Sequence variants of a minibinder against a DUF6378 protein

The target is a DUF6378 domain-containing protein from Gammaproteobacteria.

Target sequence: MAAKARPDTTDRKQQSHKEAAMKAHQILEAGLGHMKDRSATYDKPAGERSMGATVDAFRAITGHDLTEEQGWLFMGLLKMVRSQQGGFRADNYEDLAAYAGLQGEAAWAERTNQEFGQQNTIDCRTDAEKAELA

Starting binder sequence: QSRPSPNLSPAQQRRAERLARRVARLEARDGFIANLPESPEPWPADNGLFGGVFAALLDEDAPPATELELREFARLAEILFRLTGLR

The predicted pose of the binder on its target:
């Protein structure tokens, strides 16, 4: 009490941590930050080996092939379930937000690539065959 | 049982086969795991992309997957299969 019962290292850190937290836009901003931090450490999502490796690991364990979209869905399910266990952890929600974005990115890329591949298969030989037949 | 994955090393593939046998034993013993236990211990503070089963397979420095992590994986896989129609 006389020695200042409130040292700088204890109550201020806990109070600052509590105050850091909990508007929805702050959770979304933190999720965006996590994605940017990971991109700065690894290659861009188009070459992202870690989800590719994750879905390969899933196949090796279960025998079922996931798309990368489904891999991000699995990670989102993990964070949803963990959010209902134990005490509050902000990273469950921050990560869930990030995984939803990554899921959408993968879904868009996969559907665009599927349409592009089909168009290329249909059209590649047509010009060469027409030139030969003419 | 499955062909080697192009994104996994031979060591990772062997770890995956061991994890697959552990998961199969849990499913045979317990059936569909209807509830995950509440965990008073923190789940691993993670790197955002990998939980315990994937980390134990992909990262040679990760600790082995715990039984809790395997039960979580098996339940989440079953939920995913029902959502996606893979089963």
């Amino acid at each position: 009490m006389a020695a200042k019962a409130r040292p700088d290292t204890t109550d201020r850190k806990q109070q600052s941590h509590k105050e850091a937290a909990m508007k929805a836009h702050q959770i979304l901003e933190a999720g965006l930050g996590h994605m940017k931090d990971r991109s700065a450490t690894y290659d861009k999502p188009a070459g992202e080996r870690s989800m590719g490796a994750t879905v390969d690991a899933f196949r090796a364990i279960t025998g079922h092939d996931l798309t990368e979209e489904q891999g991000w869905l699995f990670m989102g399910l993990l964070k949803m379930v963990r959010s209902q266990q134990g005490g509050f952890r902000a990273d469950n929600y921050e990560d869930l937000a990030a995984y939803a974005g990554l899921q959408g990115e993968a879904a868009w890329a996969e559907r665009t690539n599927q349409e592009f591949g089909q168009q290329n298969t249909i059209d590649c030989r047509t010009d060469a065959e027409k030139a030969e037949l003419a | 049982q499955s062909r080697p994955s192009p994104n996994l090393s031979p060591a990772q593939q062997r770890r995956a086969e061991r994890l697959a046998r552990r998961v199969a034993r849990l499913e045979a013993r317990d059936g569909f795991i209807a509830n995950l236990p509440e965990s008073p211990e923190p789940w691993p503070a993670d790197n955002g992309l990998f939980g315990g089963v994937f980390a134990a397979l992909l990262d040679e420095d990760a600790p082995p997957a715990t039984e809790l992590e395997l039960r979580e994986f098996a339940r989440l896989a079953e939920i995913l299969f029902r959502l996606t129609g893979l089963r």

All structures and binding effects described here are computed predictions, not measurements.

The first design carries S2M, in the binder's N-terminal loop, where serine makes no lasting contact with the target. Predicted binding is diminished by the mutation. Methionine finds no steady partner either, and the binder shifts on the target. The local contacts do not explain the loss, and the starting binder remains the running best.

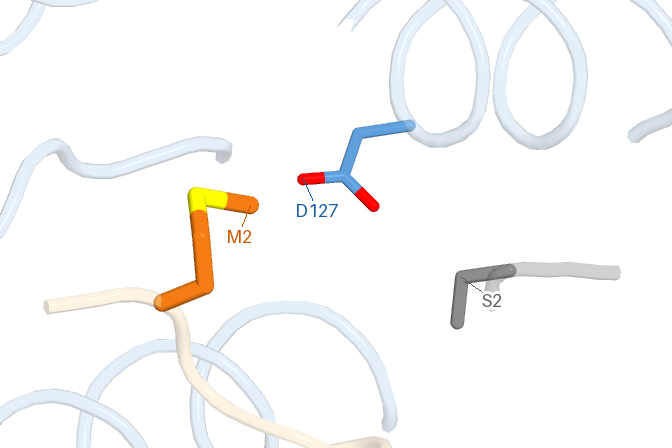
S2M near target D127, with the old binder laid onto the new pose, the old side chain gray, the new one orange and the target blue. In every panel, a dashed line is a polar contact in that particular model; the text goes by what most predictions agree on, which may be fewer bonds.

Binder F54, in helix 2, rests against target T54, A57, F58, F74 and M75. If the binder is given F54I, it is expected to bind far less strongly. The variant cannot be placed reliably on the target. A smaller, branched side chain probably cannot fill this largely nonpolar site as the ring does.

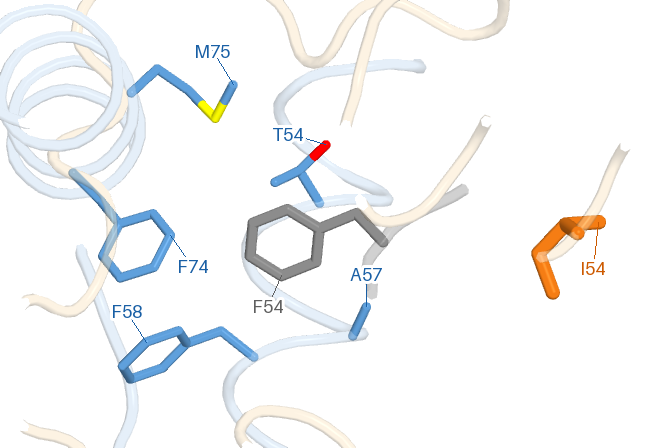
F54I laid onto the earlier pose, with target T54, A57, F58, F74 and M75.

In the binder's C-terminal loop, L86 only grazes target H64, D65, L66 and Q70. When L86R is introduced, the modelled complex is about as tight as before. Arginine hydrogen-bonds to the D65 backbone and to Q70, while target R49 gains packing from binder F50 and a salt bridge with binder D59. The new polar contacts may merely repay the cost of displacing water. Leucine stays.

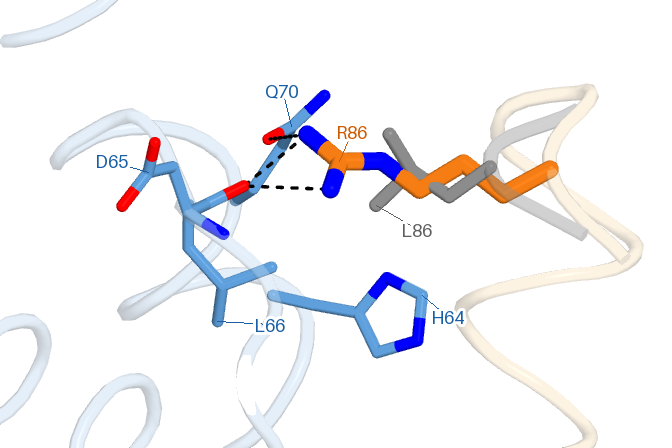
L86R beside target H64, D65, L66 and Q70.

L76A changes a residue of binder helix 3 that lies against target F74, L77, L78 and V81. Compared with this variant, the running best has a large predicted advantage. No dependable binding arrangement emerges with alanine, whose methyl group is probably too short to cover this hydrophobic patch.

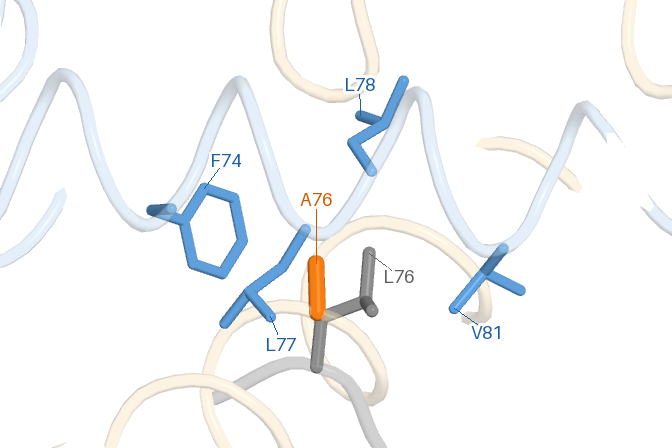
L76A laid onto the earlier pose, with target F74, L77, L78 and V81.

Binder loop residue W43 lies against target R82 and Q85, hydrogen-bonds to Q85 and makes a backbone hydrogen bond to target R89. The binder is modified through W43P, and its predicted affinity rises. Of these contacts, proline keeps only the packing on R82. Binder E38 gains a hydrogen bond to Q85, and the backbone of binder L49 loses one to target Y99. Proline may help by stiffening the loop in a suitable shape. This design becomes the running best.

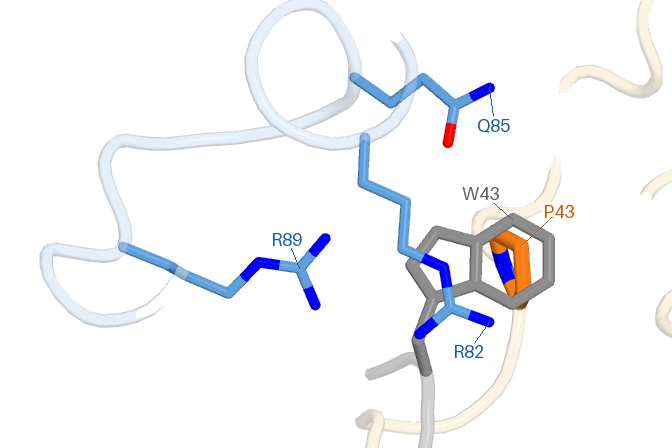
W43P beside target R82, Q85 and R89.

Here E38I is examined, replacing the binder loop glutamate that now hydrogen-bonds to target Q85. Computed binding is enhanced by it. Isoleucine packs against Q85, although binder F54 loses contact with target M75. A nonpolar side chain is probably cheaper to bury against glutamine than a carboxylate, which must shed tightly held water. The running best is now E38I/W43P.

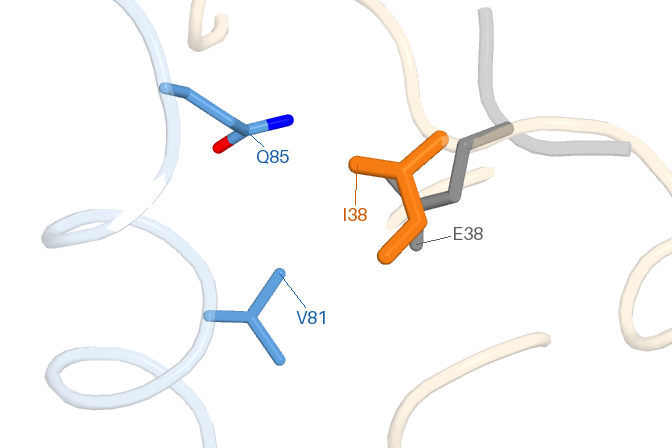
E38I beside target V81 and Q85.

In the same binder loop, P42 leans on target Q85. If P42Y is added, the binder is predicted to hold the target much less strongly. Tyrosine packs against target R82 and hydrogen-bonds to it, but binder S39 loses its backbone hydrogen bond to Q85. The proline may maintain a loop shape that is worth more than the new contacts.

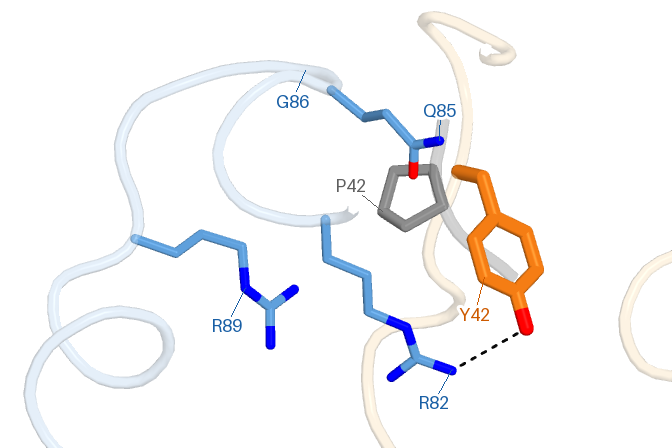
P42Y with target R82, Q85, G86 and R89.

The binder's C-terminal residue, R87, just brushes target H64. When R87L is introduced, the predicted complex is far weaker, and its geometry becomes uncertain. So slight a contact does not account for this, though losing a charge or exposing a hydrophobic group could contribute.

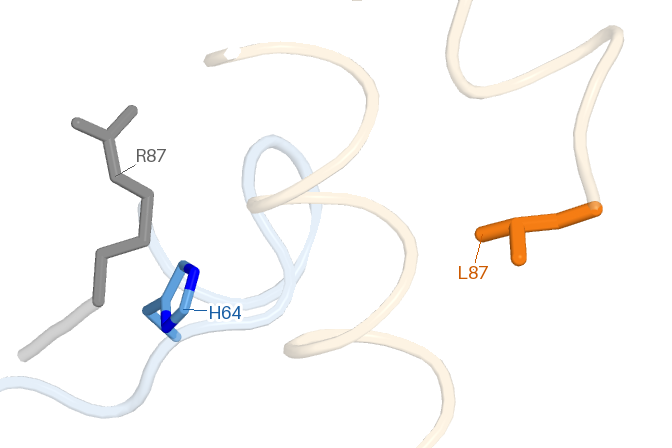
R87L laid onto the earlier pose, near target H64.

Binder loop residue F50 now sits against target Y42 and R49. Between F50Y and the running best, the predicted advantage goes to the variant. Tyrosine retains the packing on R49 but not on Y42. Its hydroxyl may suit these partly polar surroundings, although no new hydrogen bond appears to explain the gain. The running best becomes E38I/W43P/F50Y.

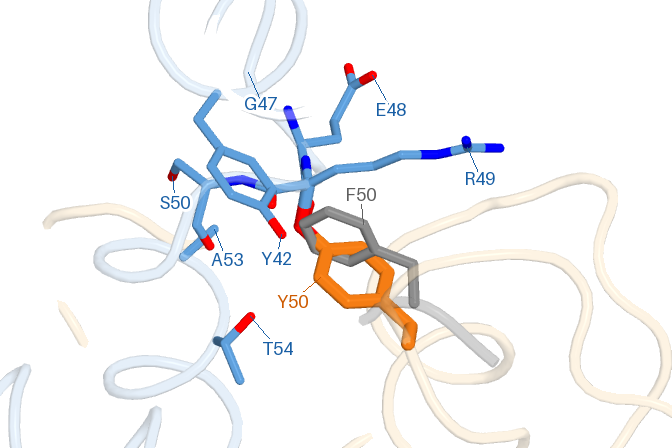
F50Y among target residues including Y42, E48, R49 and S50.

On binder helix 2, L57 touches target A57 and I61. With the binder modified through L57V, its computed affinity holds roughly steady. Valine reaches the same residues, while binder F54 exchanges contact with target A57 for target M75. A shorter aliphatic group seems sufficient here, but the mutation is not carried forward.

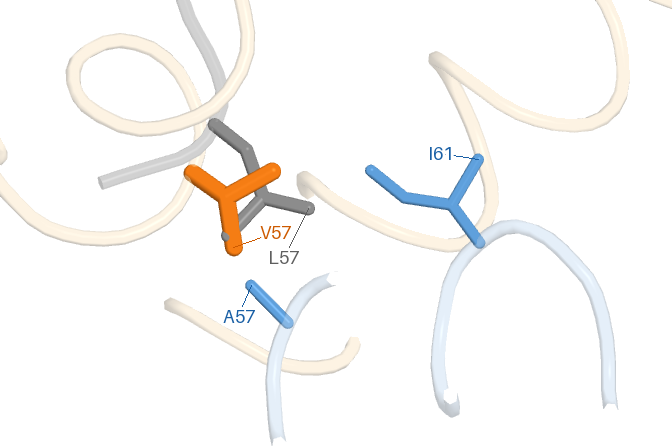
L57V beside target A57 and I61.

The next design examines L58F, at the neighboring helix position, where binder leucine meets target A53 and A57. Predicted binding is essentially unaffected. The ring lies against target R49, A53 and T54, apparently trading one packing surface for another of similar value. The running best keeps leucine.

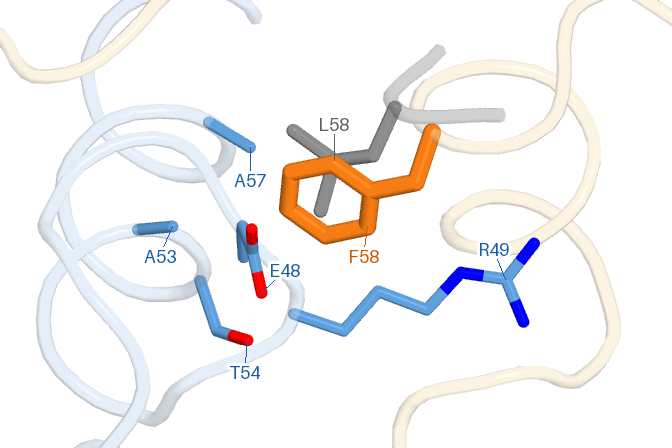
L58F with target E48, R49, A53, T54 and A57.

Binder loop residue L49 nestles against target Y42, W72 and M75. If the binder carries L49Y, it is expected to bind about as strongly. Tyrosine gives up that packing and makes a backbone hydrogen bond to target Y99, while binder Y50 picks up the M75 contact. The gains and losses plausibly cancel, and the mutation is not retained.

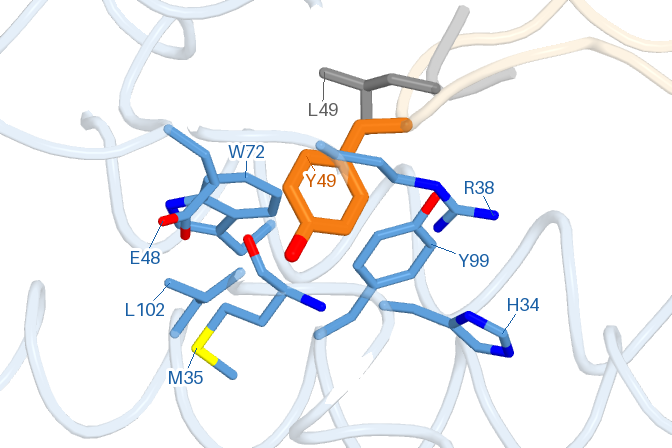
L49Y among target residues including R38, W72, Y99 and L102.

In binder helix 1, A20 packs against target I61. When A20L is introduced, the modelled complex is much weaker. Despite its greater size, leucine hardly contacts I61. The spacing probably suits a methyl group, so that a longer side chain must turn away or displace the helix.

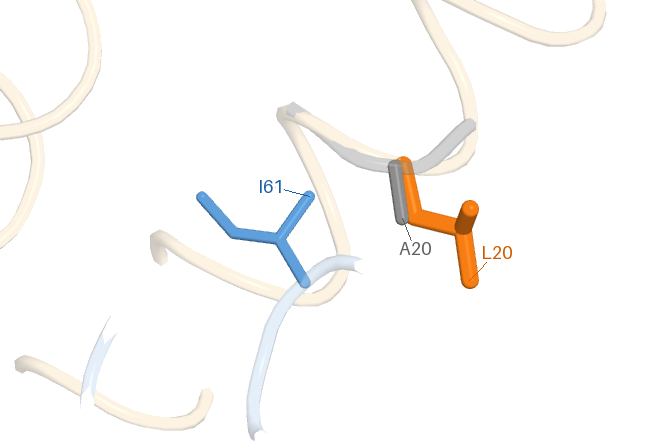
A20L beside target I61.

L76A is now made in the E38I/W43P/F50Y background, where this helix 3 leucine still contacts target F74, L77, L78 and V81. The predicted advantage lies with the running best, though by less than in the earlier comparison. Alanine keeps F74, L77 and L78 but loses V81. Binder I38 and S39 also lose target Q85, and binder L8 loses target D56. Binder L19, L36 and L49 gain contacts with target I61, Q85 and S50, respectively, but these apparently cannot make up for the missing bulk.

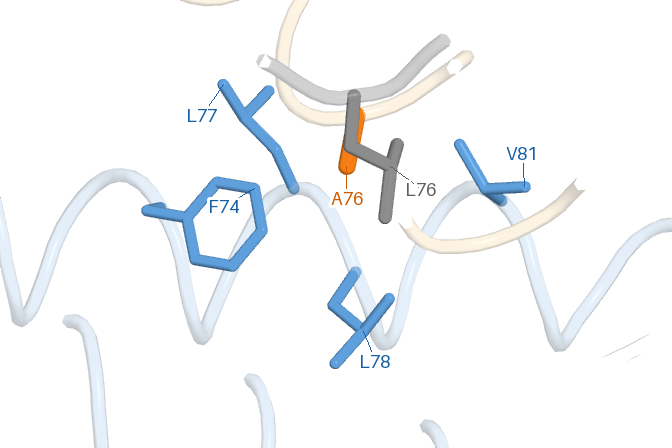
L76A with target F74, L77, L78 and V81.

In the running best, the ring of binder F54 extends from helix 2 to target T54, A57, F58 and F74. The binder is altered through F54H, and its predicted affinity falls. Histidine keeps only T54. Binder L49 loses target Y42, while binder N7 gains a backbone hydrogen bond to target D56. Taken with F54I, this suggests that the site prefers a ring that is both large and nonpolar.

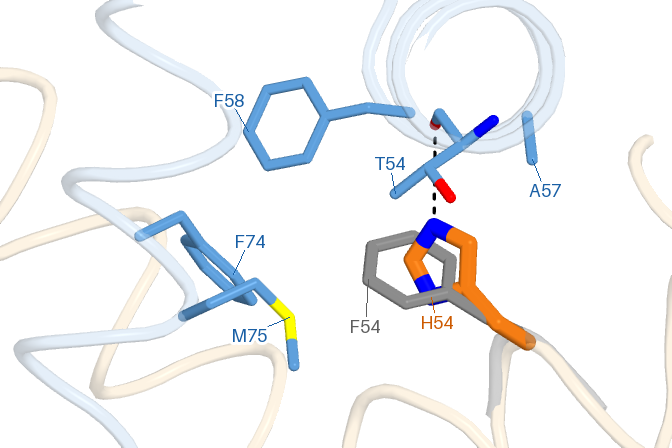
F54H with target T54, A57, F58, F74 and M75.

Here P40D is examined, at a binder loop position whose backbone hydrogen-bonds to the backbone of target G86. Computed binding is greatly diminished. Aspartate loses that bond and makes only marginal contact with G86, although binder L19 gains packing on target I61. As at binder position 42, proline probably holds the backbone in a useful conformation.

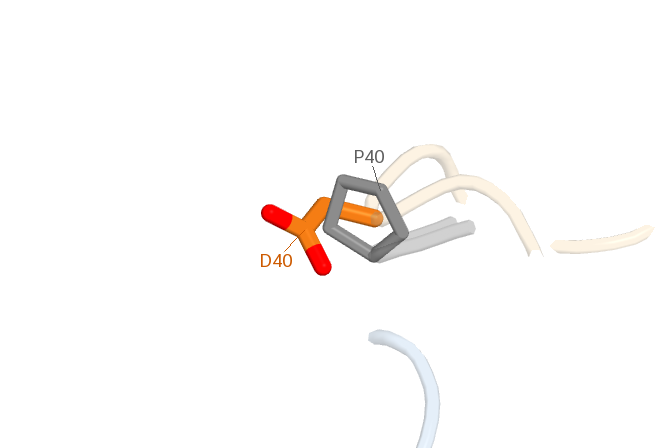
P40D, with no target residue near enough to be drawn.

Binder loop residue N47 has no persistent partner on the target. If the binder is given N47W, it is predicted to bind far less strongly. The variant has no well-defined placement, and direct contacts offer no explanation. Asparagine often supports turns, so a bulky tryptophan may distort the loop.

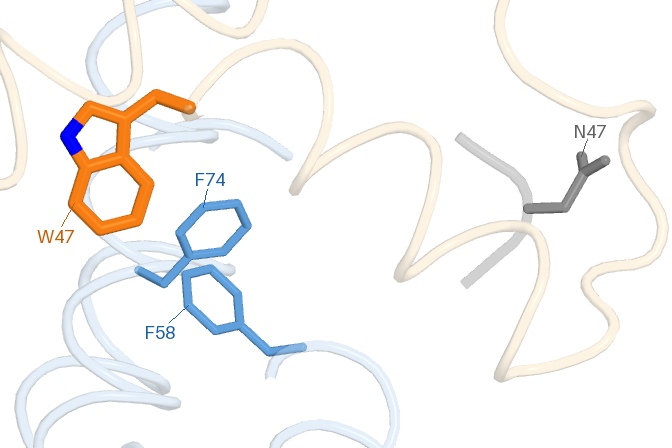
N47W laid onto the earlier pose, with target F58 and F74.

On binder helix 1, A16 rests against target A60. When A16F is introduced, the predicted complex is much weaker. The ring reaches target A57, A60 and I61, but binder L57 loses I61 and binder L58 loses A57. In the loop, binder L49 trades target M75 for packing on target R38 and a backbone hydrogen bond to target Y99, and binder Y50 gains target S50. The ring seems to compete with helix 2 for the same surface.

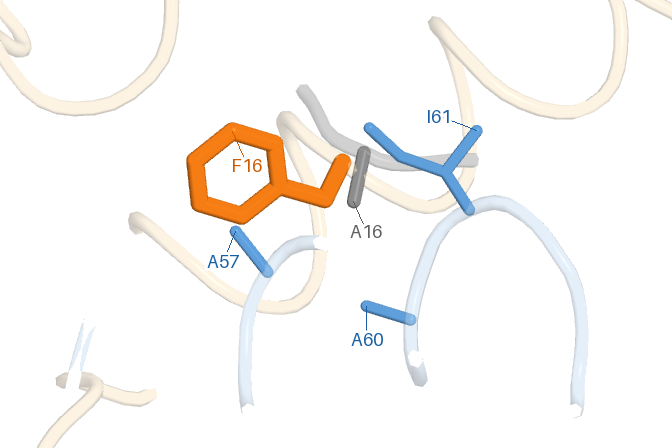
A16F beside target A57, A60 and I61.

The best design overall is E38I/W43P/F50Y, which has a confidently modelled interface and is predicted to bind far better than the starting binder.

Final binder sequence: QSRPSPNLSPAQQRRAERLARRVARLEARDGFIANLPISPEPPPADNGLYGGVFAALLDEDAPPATELELREFARLAEILFRLTGLR

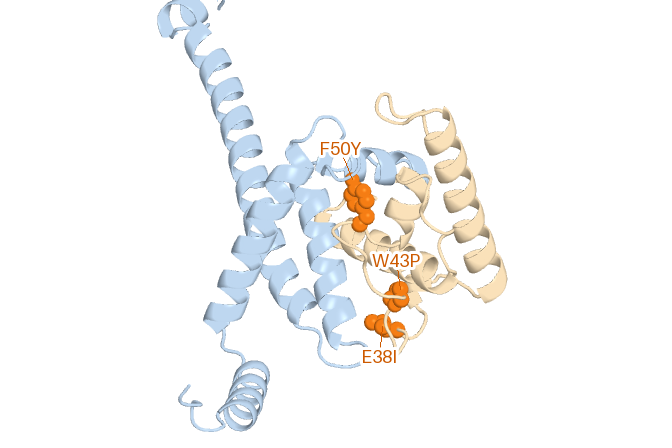
The whole final complex, with the target pale blue, the binder pale orange and the side chains changed by E38I/W43P/F50Y as orange spheres.

Against this target, the predictions favor a hydrophobic core in which binder F54, F73, L76 and L80 cover the helical surface around target F58, F74 and L77. Binder position 54 does best with a large nonpolar ring and position 76 with the reach of leucine, while the roles of F73 and L80 are inferred from contacts alone. Binder positions 16 and 20, facing target A60 and I61, favor a side chain as small as alanine. Binder positions 49, 57 and 58 are more tolerant, accepting tyrosine, valine and phenylalanine, respectively, without clear benefit.

Along target R82, Q85 and G86, the predictions favor a binder loop with isoleucine at 38 and prolines at 40, 42 and 43. Beside target R49, they prefer tyrosine to phenylalanine at binder position 50. Acidic binder residues complement the target's positive charges in the model, D46 pairing with K79 and R82 and E72 with R82, although neither is varied here.

The changes to avoid, by these predictions, are shrinking the core side chains or making them polar, enlarging the helix 1 alanines, and replacing the interface prolines. Hydrophobic replacements at binder S2, N47 and R87 are also disfavored, even though these residues have little contact with the target. A new contact is not in itself a gain in predicted binding, especially when it disturbs the packing or backbone hydrogen bonds of its neighbors.